# An antibody Fv against an HTH cro/C1-type protein

The starting design is an antibody Fv for which the prediction finds no reliable position on its target, an HTH cro/C1-type domain-containing protein (possibly a single domain of it). All structures are computed, and each effect comes from comparing predicted interfaces rather than from measurement.

Target: MRKKEDKYDFRAFGLAIKEARLKRGLTREQVGALIEIDPRYLTNIENKGQHPSIQVLYDLVSLLHVSVDEFFLPANNLVKSTRRLQIEKYMDSFTDKELSLMETLASGINEARNIED

Starting design: VH: EVKLQQSGAELVKPGASVKLSCTASGFTLDDYEMHWVKQRPGQGLEWIGRIDAEDGGQKYDPKFQGKATITVDMYSNIAYLRLTSLTSEDTAVYYCGRLFDDDDPDLWGAGTTVTVSS VL: DIELTQSPSSVPVTLGESVSISCRSSTSLYGYNGKIYLYWFLQRPGQSPQLLIYYATKRASGVSDRFSGSGSGTDFTLRISRVEAGDFGVYYCLQDSGITVTFGSGTKLEIK

Here is the predicted structure of the unmutated complex.
Amino acid sequence: MRKKEDKYDFRAFGLAIKEARLKRGLTREQVGALIEIDPRYLTNIENKGQHPSIQVLYDLVSLLHVSVDEFFLPANNLVKSTRRLQIEKYMDSFTDKELSLMETLASGINEARNIED
Amino acid sequence: EVKLQQSGAELVKPGASVKLSCTASGFTLDDYEMHWVKQRPGQGLEWIGRIDAEDGGQKYDPKFQGKATITVDMYSNIAYLRLTSLTSEDTAVYYCGRLFDDDDPDLWGAGTTVTVSS
Amino acid sequence: DIELTQSPSSVPVTLGESVSISCRSSTSLYGYNGKIYLYWFLQRPGQSPQLLIYYATKRASGVSDRFSGSGSGTDFTLRISRVEAGDFGVYYCLQDSGITVTFGSGTKLEIK
């Protein structure tokens, strides 16, 4: 289906997994025993960009405490204005209900912009 | 040239220990699994175990647990097989190998003959 | 413990004939990533083993297309077409799931 060059490149994620494993003093044999996978499959994930299954992804990040957001949310490279940083700071203290209201407001702004364009 | 150079033949007495070496040239061990394989005279191949040179993780066939120890010296780029409490059943040719890598072809040493004789 | 059963233990063959060697595993050799961890090796007299087939069906670099592997899950076959003098020796199947490695008992290919 998807062309090989269009697939997500897991090499950075794999390196992060390896670094987290080594920091914890674990061998691939030990991790493989803990999450019930082949150590060679783990080598391929860590060193060769092997795409993990969803279950293995969950097991690895849970065991090794690797950030999912760092790798799987699109990077935003824009320089953040003071106003943007202040808005983000307010949201840090929001409850889920308050974030839902914020989401509704953001959706309304986006709809208003599209009508004028 | 990429190769594995194994140490010379060993004649040892029962109950002794022996340490066999496997020197890598043309590549570094830290990217590979190194495997050891036993072949008794006129018999088939038996897997002894492997070491992941990058993290030192080892795995052995149960028949060799307690008999064999596989190590690597990353500074000298040498893999080792230590055999203890030798008996006549340990008389064999022992091969080292850089095996089962997805990207690089299998590479075997020429084998080291160990003879256990009283 | 994974067991590999090879048959036959020995097969006499005339040059130019074709031959098939069987390997049966006690359990499925599908790996977690969908690959089949079944390999075929040839050991010629007095030599180190030589890889012929990896992942059940793929020929190793430099191996003649006279060699082909087939099979699935637990039952595997190595076929050798137009046997040449350099093909005589002992053939081993092997499993390597990344956990342990098991060799089959071997099949000797010898001149009829």
């Amino acid at each position: 289906m998807r062309k090989k060059e269009d697939k997500y490149d897991f090499r950075a994620f794999g390196l992060a997994i390896k670094e987290a494993r080594l920091k914890r003093g674990l061998t691939r044999e030990q991790v493989g025993a803990l999450i019930e996978i082949d150590p060679r499959y783990l080598t391929n994930i860590e060193n060769k960009g092997q795409h993990p299954s969803i279950q293995v992804l969950y097991d690895l990040v849970s065991l090794l405490h690797v950030s999912v957001d760092e790798f799987f949310l699109p990077a935003n490279n824009l320089v953040k204005s003071t106003r943007r940083l202040q808005i983000e700071k307010y949201m840090d203290s929001f409850t889920d209900k308050e974030l839902s209201l914020m989401e509704t407001l953001a959706s309304g702004i986006n709809e208003a912009r599209n009508i004028e364009d | 040239e990429v190769k594995l150079q194994q140490s010379g033949a060993e004649l040892v007495k029962p109950g002794a220990s022996v340490k066999l070496s496997c020197t890598a040239s043309g590549f570094t061990l830290d990217d590979y699994e190194m495997h050891w394989v036993k072949q008794r005279p006129g018999q088939g191949l038996e897997w002894i175990g492997r070491i992941d040179a990058e993290d030192g993780g080892q795995k052995y066939d149960p028949k060799f647990q307690g008999k064999a120890t596989i190590t690597v010296d990353m500074y000298s780029n040498i893999a080792y097989l230590r055999l203890t409490s030798l008996t006549s059943e340990d008389t064999a040719v022992y091969y080292c190998g850089r095996l089962f890598d997805d990207d690089d072809p299998d590479l075997w040493g020429a084998g080291t003959t160990v003879t256990v004789s009283s | 413990d994974i067991e590999l059963t090879q048959s036959p233990s020995s097969v006499p063959v005339t040059l130019g004939e074709s031959v098939s060697i069987s390997c049966r595993s006690s359990t499925s050799l599908y790996g977690y990533n969908g690959k089949i961890y079944l390999y075929w090796f040839l050991q010629r007299p007095g030599q180190s083993p030589q890889l012929l087939i990896y992942y059940a069906t793929k020929r190793a670099s430099g191996v003649s297309d006279r060699f082909s592997g087939s099979g699935s899950g637990t039952d595997f076959t190595l076929r050798i077409s137009r046997v040449e003098a350099g093909d005589f020796g002992v053939y081993y199947c092997l499993q390597d799931s990344g956990i342990t490695v098991t060799f089959g008992s071997g099949t000797k290919l010898e001149i009829k």

Numbering is sequential along each chain, and binder residues are marked VH or VL.

## CDR-H2 and the VL loops

Step 1 is VH E54D, in CDR-H2, and on this prediction it would leave binding about the same. The variant does settle on the target, with D54 lying against target K18 and forming salt bridges with K18 and R28. It also sits near the like-charged target E46, which may offset that attraction. The starting design remains the running best.

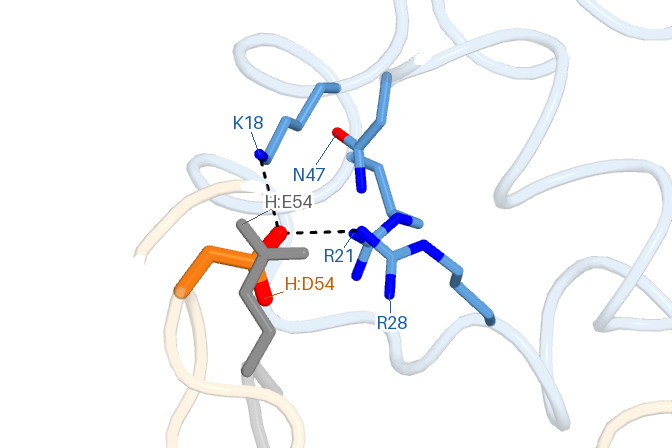
VH E54D near target K18, R21, R28 and N47, with the old side chain gray, the new one orange and target residues blue. Only one of the repeated predictions is pictured each time, with dashes for its possible hydrogen bonds; some don't hold up in repeat predictions, and the text doesn't count them.

Step 2 pairs VH G57A in CDR-H2 with VL D96F in CDR-L3. The predicted bottom line is essentially unaffected binding. Adding a methyl group and trading an acid for a ring leave the placement uncertain, and neither edit is kept.

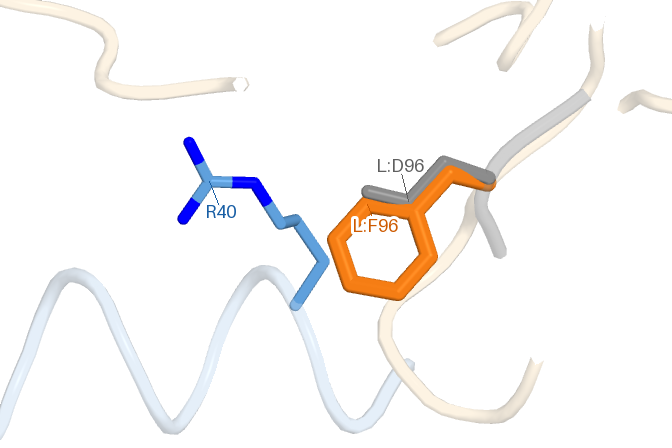
VL D96F beside target R40, with the old binder laid onto the new pose.

Step 3 models VH D55E in CDR-H2, which appears to impair binding. The charge is conserved, so side-chain length may matter here, although neither design is placed well enough to show why.

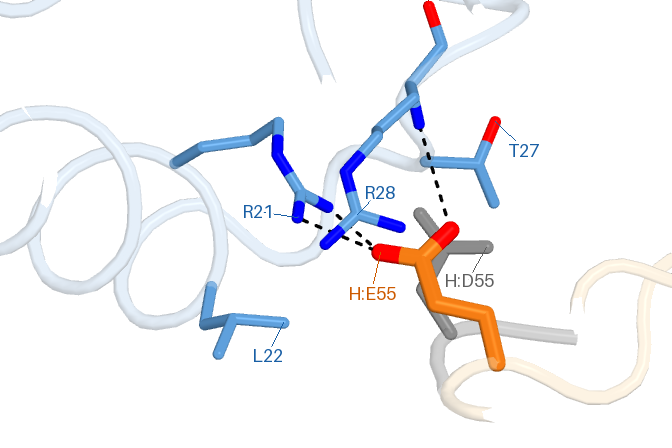
VH D55E with target R21, L22, T27 and R28.

Step 4 combines VH R50E in CDR-H2 with VL N33A in CDR-L1, and according to the prediction this variant binds worse than the running best. One edit reverses a charge and the other removes an amide. No dependable contacts separate their effects.

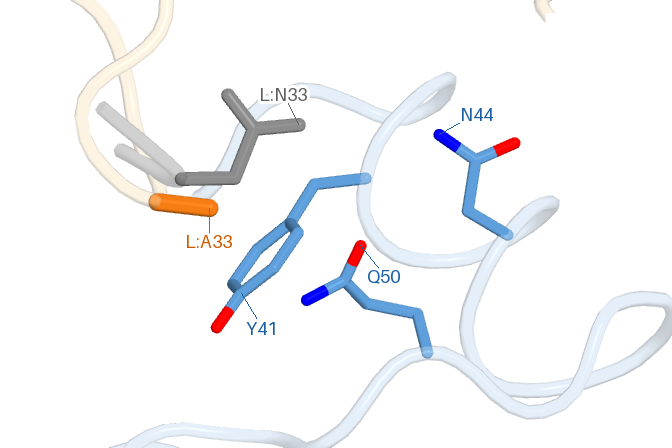
VL N33A with target Y41, N44 and Q50.

In step 5, swapping VH D55Q and VL Y32S into the running best impairs predicted binding. CDR-H2 loses a charge and CDR-L1 an aromatic ring, but the complex remains too uncertain to explain the loss.

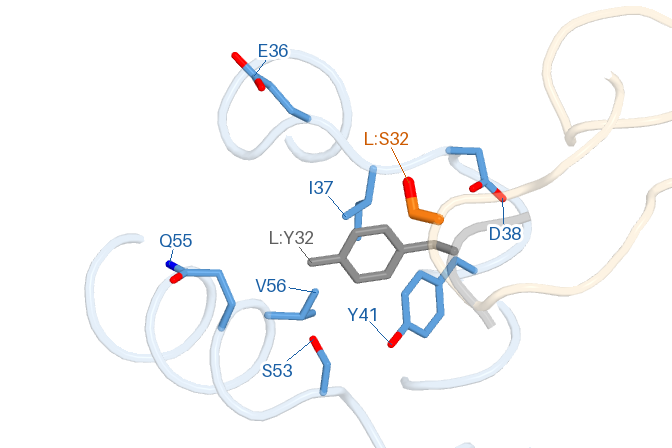
VL Y32S with target E36, I37, D38, Y41, S53, Q55 and V56.

Step 6 makes VH D55I and VL N33D, which on this prediction would weaken binding. Again no clear binding mode emerges. Glutamate, glutamine and isoleucine at VH 55 have all appeared in poorer variants, suggesting a preference for aspartate, though only glutamate is tested alone.

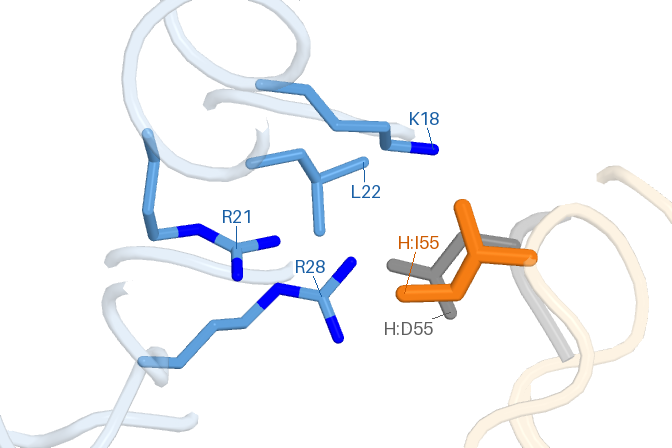
VH D55I with target K18, R21, L22 and R28, the old binder laid onto the new pose.

Step 7 introduces VL D96I and VL G98D, and the computed verdict is poorer binding. Together they shift an acid along CDR-L3 and replace a flexible glycine. The model offers no trustworthy contacts to account for the result.

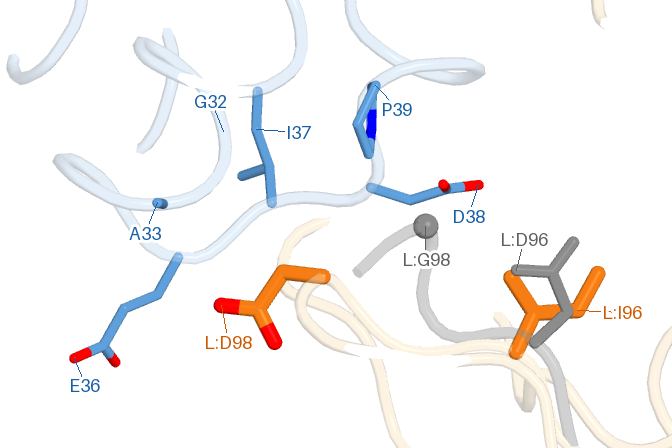
VL G98D and D96I with target G32, A33 and E36 to P39, the old binder laid onto the new pose.

Step 8 models VL N33D alone, and it appears to leave binding largely unaffected. The variant takes a defined position, with D33 resting against target Y41, but does not displace the starting design. The loss in step 6 therefore probably reflects VH D55I or the combination.

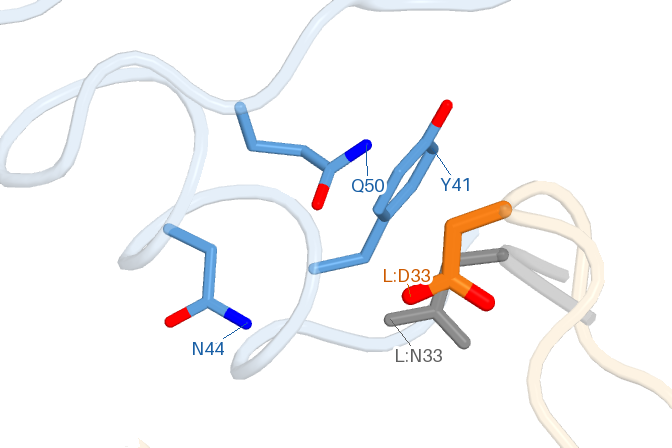
VL N33D with target Y41, N44 and Q50.

Step 9 is VH D52G, and the variant is predicted to bind worse than the running best. Glycine removes a carboxylate and may loosen CDR-H2, but without a settled complex the cause stays open.

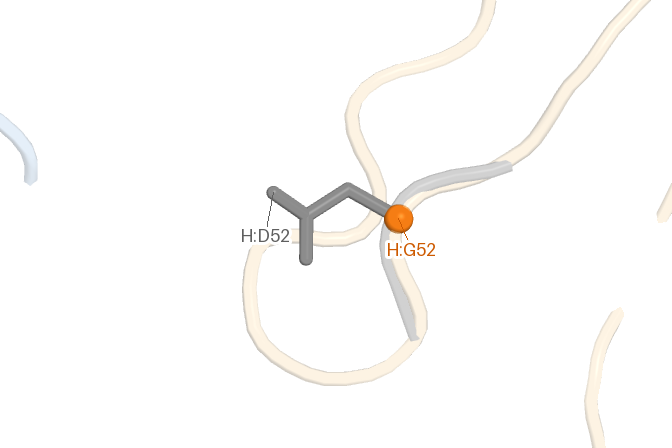
VH D52G, with the old binder laid onto the new pose and no target residue close enough to draw.

## The CDRs around target T27 to R40

In step 10, swapping in VH Q58T and VL G98Y boosts predicted binding. The previously unplaced Fv now has a defined position. In CDR-L3, VL Y98 hydrogen-bonds to the backbone of target E36 and lies along I37, D38 and P39, while VH T58 in CDR-H2 only grazes target E29. A ring offers packing surface that glycine lacks, so tyrosine is a plausible contributor, but neither edit is isolated. Both enter the running best.

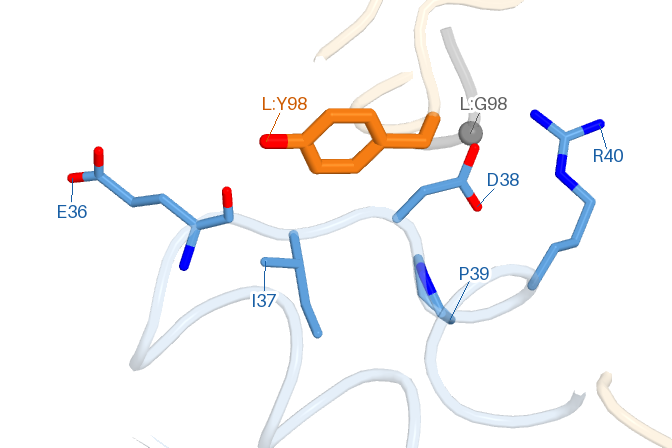
VL G98Y with target E36 to R40, the old binder laid onto the new pose.

Step 11 makes VH G57Y and VL Y37L, which on this prediction would make binding far weaker. Beforehand, VH G57 brushes target T27 and E29, and VL Y37 in CDR-L1 lightly touches target R40. Afterward, the Fv has no reliable position. A bulky ring may not fit where glycine sits, or leucine may be a poor substitute for the VL tyrosine. Both edits are dropped.

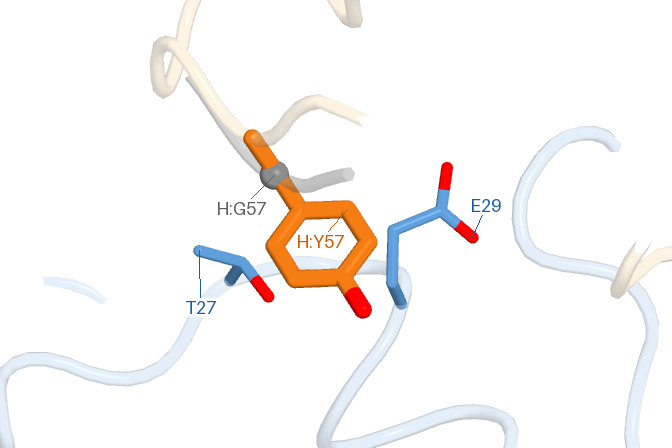
VH G57Y with target T27 and E29.

Step 12 is VH E33F, in CDR-H1, and the modelled result is greatly improved binding. VH E33 rests against target R40 without forming a salt bridge. F33 keeps that contact and also covers target P39, which VL Y98 gives up. An aromatic face probably suits the proline ring and the arginine side chain better than an unpaired carboxylate does. The edit joins the running best.

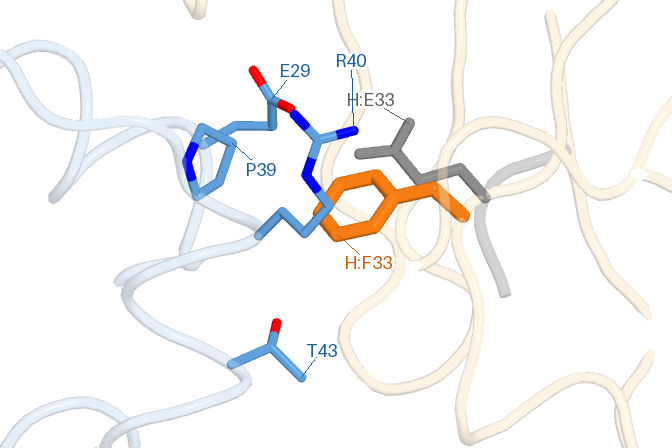
VH E33F with target E29, P39, R40 and T43.

## The CDRs across the wider interface

Step 13 models VH D103H with VL Y32R, and the pair appears to enhance binding. In CDR-H3, VH D103 has a salt bridge with target K48, whereas H103 only skims N44 and K48. In CDR-L1, VL Y32 lies against target D38 and Y41. R32 instead packs along target E36, I37 and V56, hydrogen-bonds to the I35 backbone and forms a salt bridge with D59.

Elsewhere, VH R50, K59 and F100 gain packing against target P39, E29 and R40, respectively, while VL Y98 loses target D38. Arginine's reach and charge seem suited to this acidic patch and may outweigh the lost K48 bridge, but the edits are not tested separately. Both are carried forward.

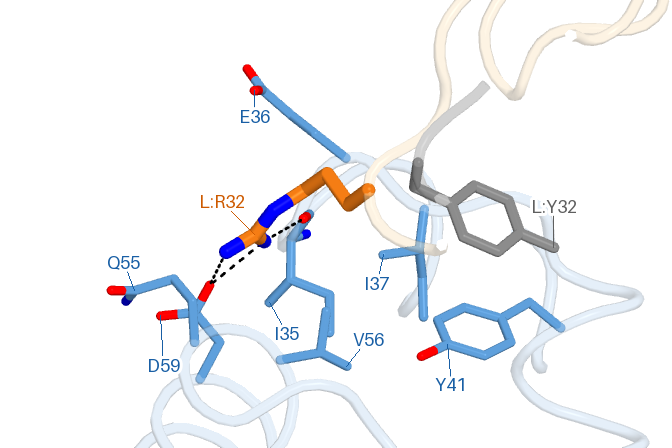
VL Y32R with target I35, E36, I37, Y41, Q55, V56 and D59.

Step 14 combines VH D52N with VL Y98F, and according to the prediction the variant binds far worse than the running best. VH D52 forms a salt bridge with target R28, whereas neutral N52 makes only glancing contact with R28 and T43. VL F98 packs against target E36 and I37 just as tyrosine does, though VL R32 loses its packing on E36. The broken bridge is the likelier cause, consistent with step 9, but a role for the missing hydroxyl cannot be excluded. Neither edit is kept.

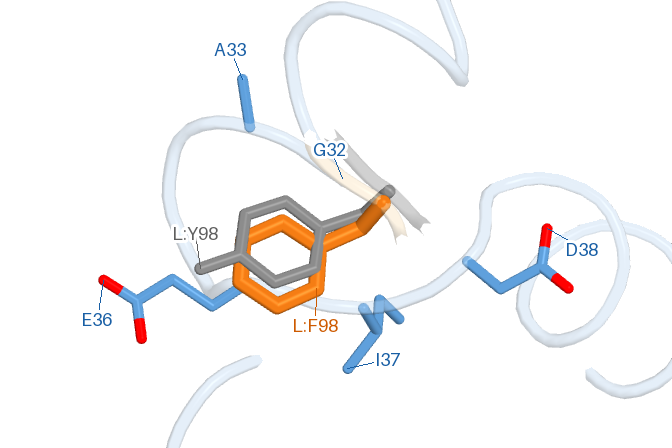
VL Y98F with target G32, A33, E36, I37 and D38.

## The resulting interface

The best design overall is that of step 13, carrying VH E33F, Q58T and D103H with VL Y32R and G98Y. It is confidently placed and is predicted to bind far better than the starting design.

Final design: VH: EVKLQQSGAELVKPGASVKLSCTASGFTLDDYFMHWVKQRPGQGLEWIGRIDAEDGGTKYDPKFQGKATITVDMYSNIAYLRLTSLTSEDTAVYYCGRLFDDHDPDLWGAGTTVTVSS VL: DIELTQSPSSVPVTLGESVSISCRSSTSLYGRNGKIYLYWFLQRPGQSPQLLIYYATKRASGVSDRFSGSGSGTDFTLRISRVEAGDFGVYYCLQDSYITVTFGSGTKLEIK

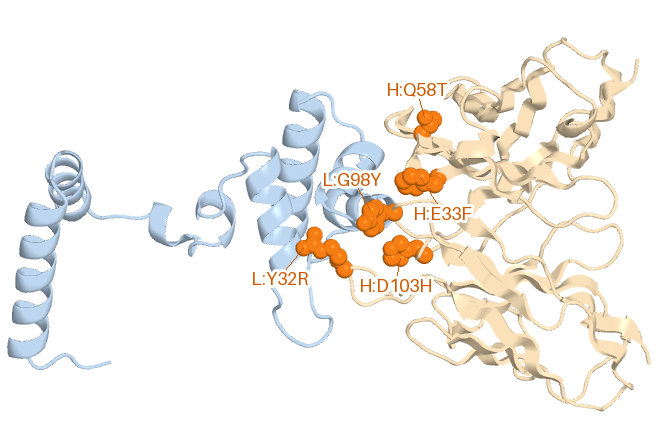
The whole final complex, with the target pale blue, the binder pale orange and side chains that differ from the start as orange spheres.

## What the target wants from a binder

The predictions favor acids in CDR-H2 facing the target's basic patch. VH D52 pairs with target R28, VH E54 with target K18 and R28, and VH D55 with target R21. The target's acids are met by long basic side chains, with VH R50 at target E29 and VL R32 at target D59.

Aromatic packing is favored along target E36 to R40. VH F33, the only gain isolated to a single edit, covers target P39 and R40, while VL Y98 lies against target E36 and I37. Target R40 is also held by VH F100, a hydrogen bond from VL Y39 and a salt bridge from VL D96. Further hydrogen bonds join VL Y37 to target D38 and VH D102 to target N44.

The predictions argue against removing the acid at VH 52 or replacing aspartate at VH 55, even with glutamate. On the weaker evidence of paired edits, they also caution against charge reversal at VH 50, a bulky ring at VH 57, loss of tyrosine at VL 37 and an acid at VL 98.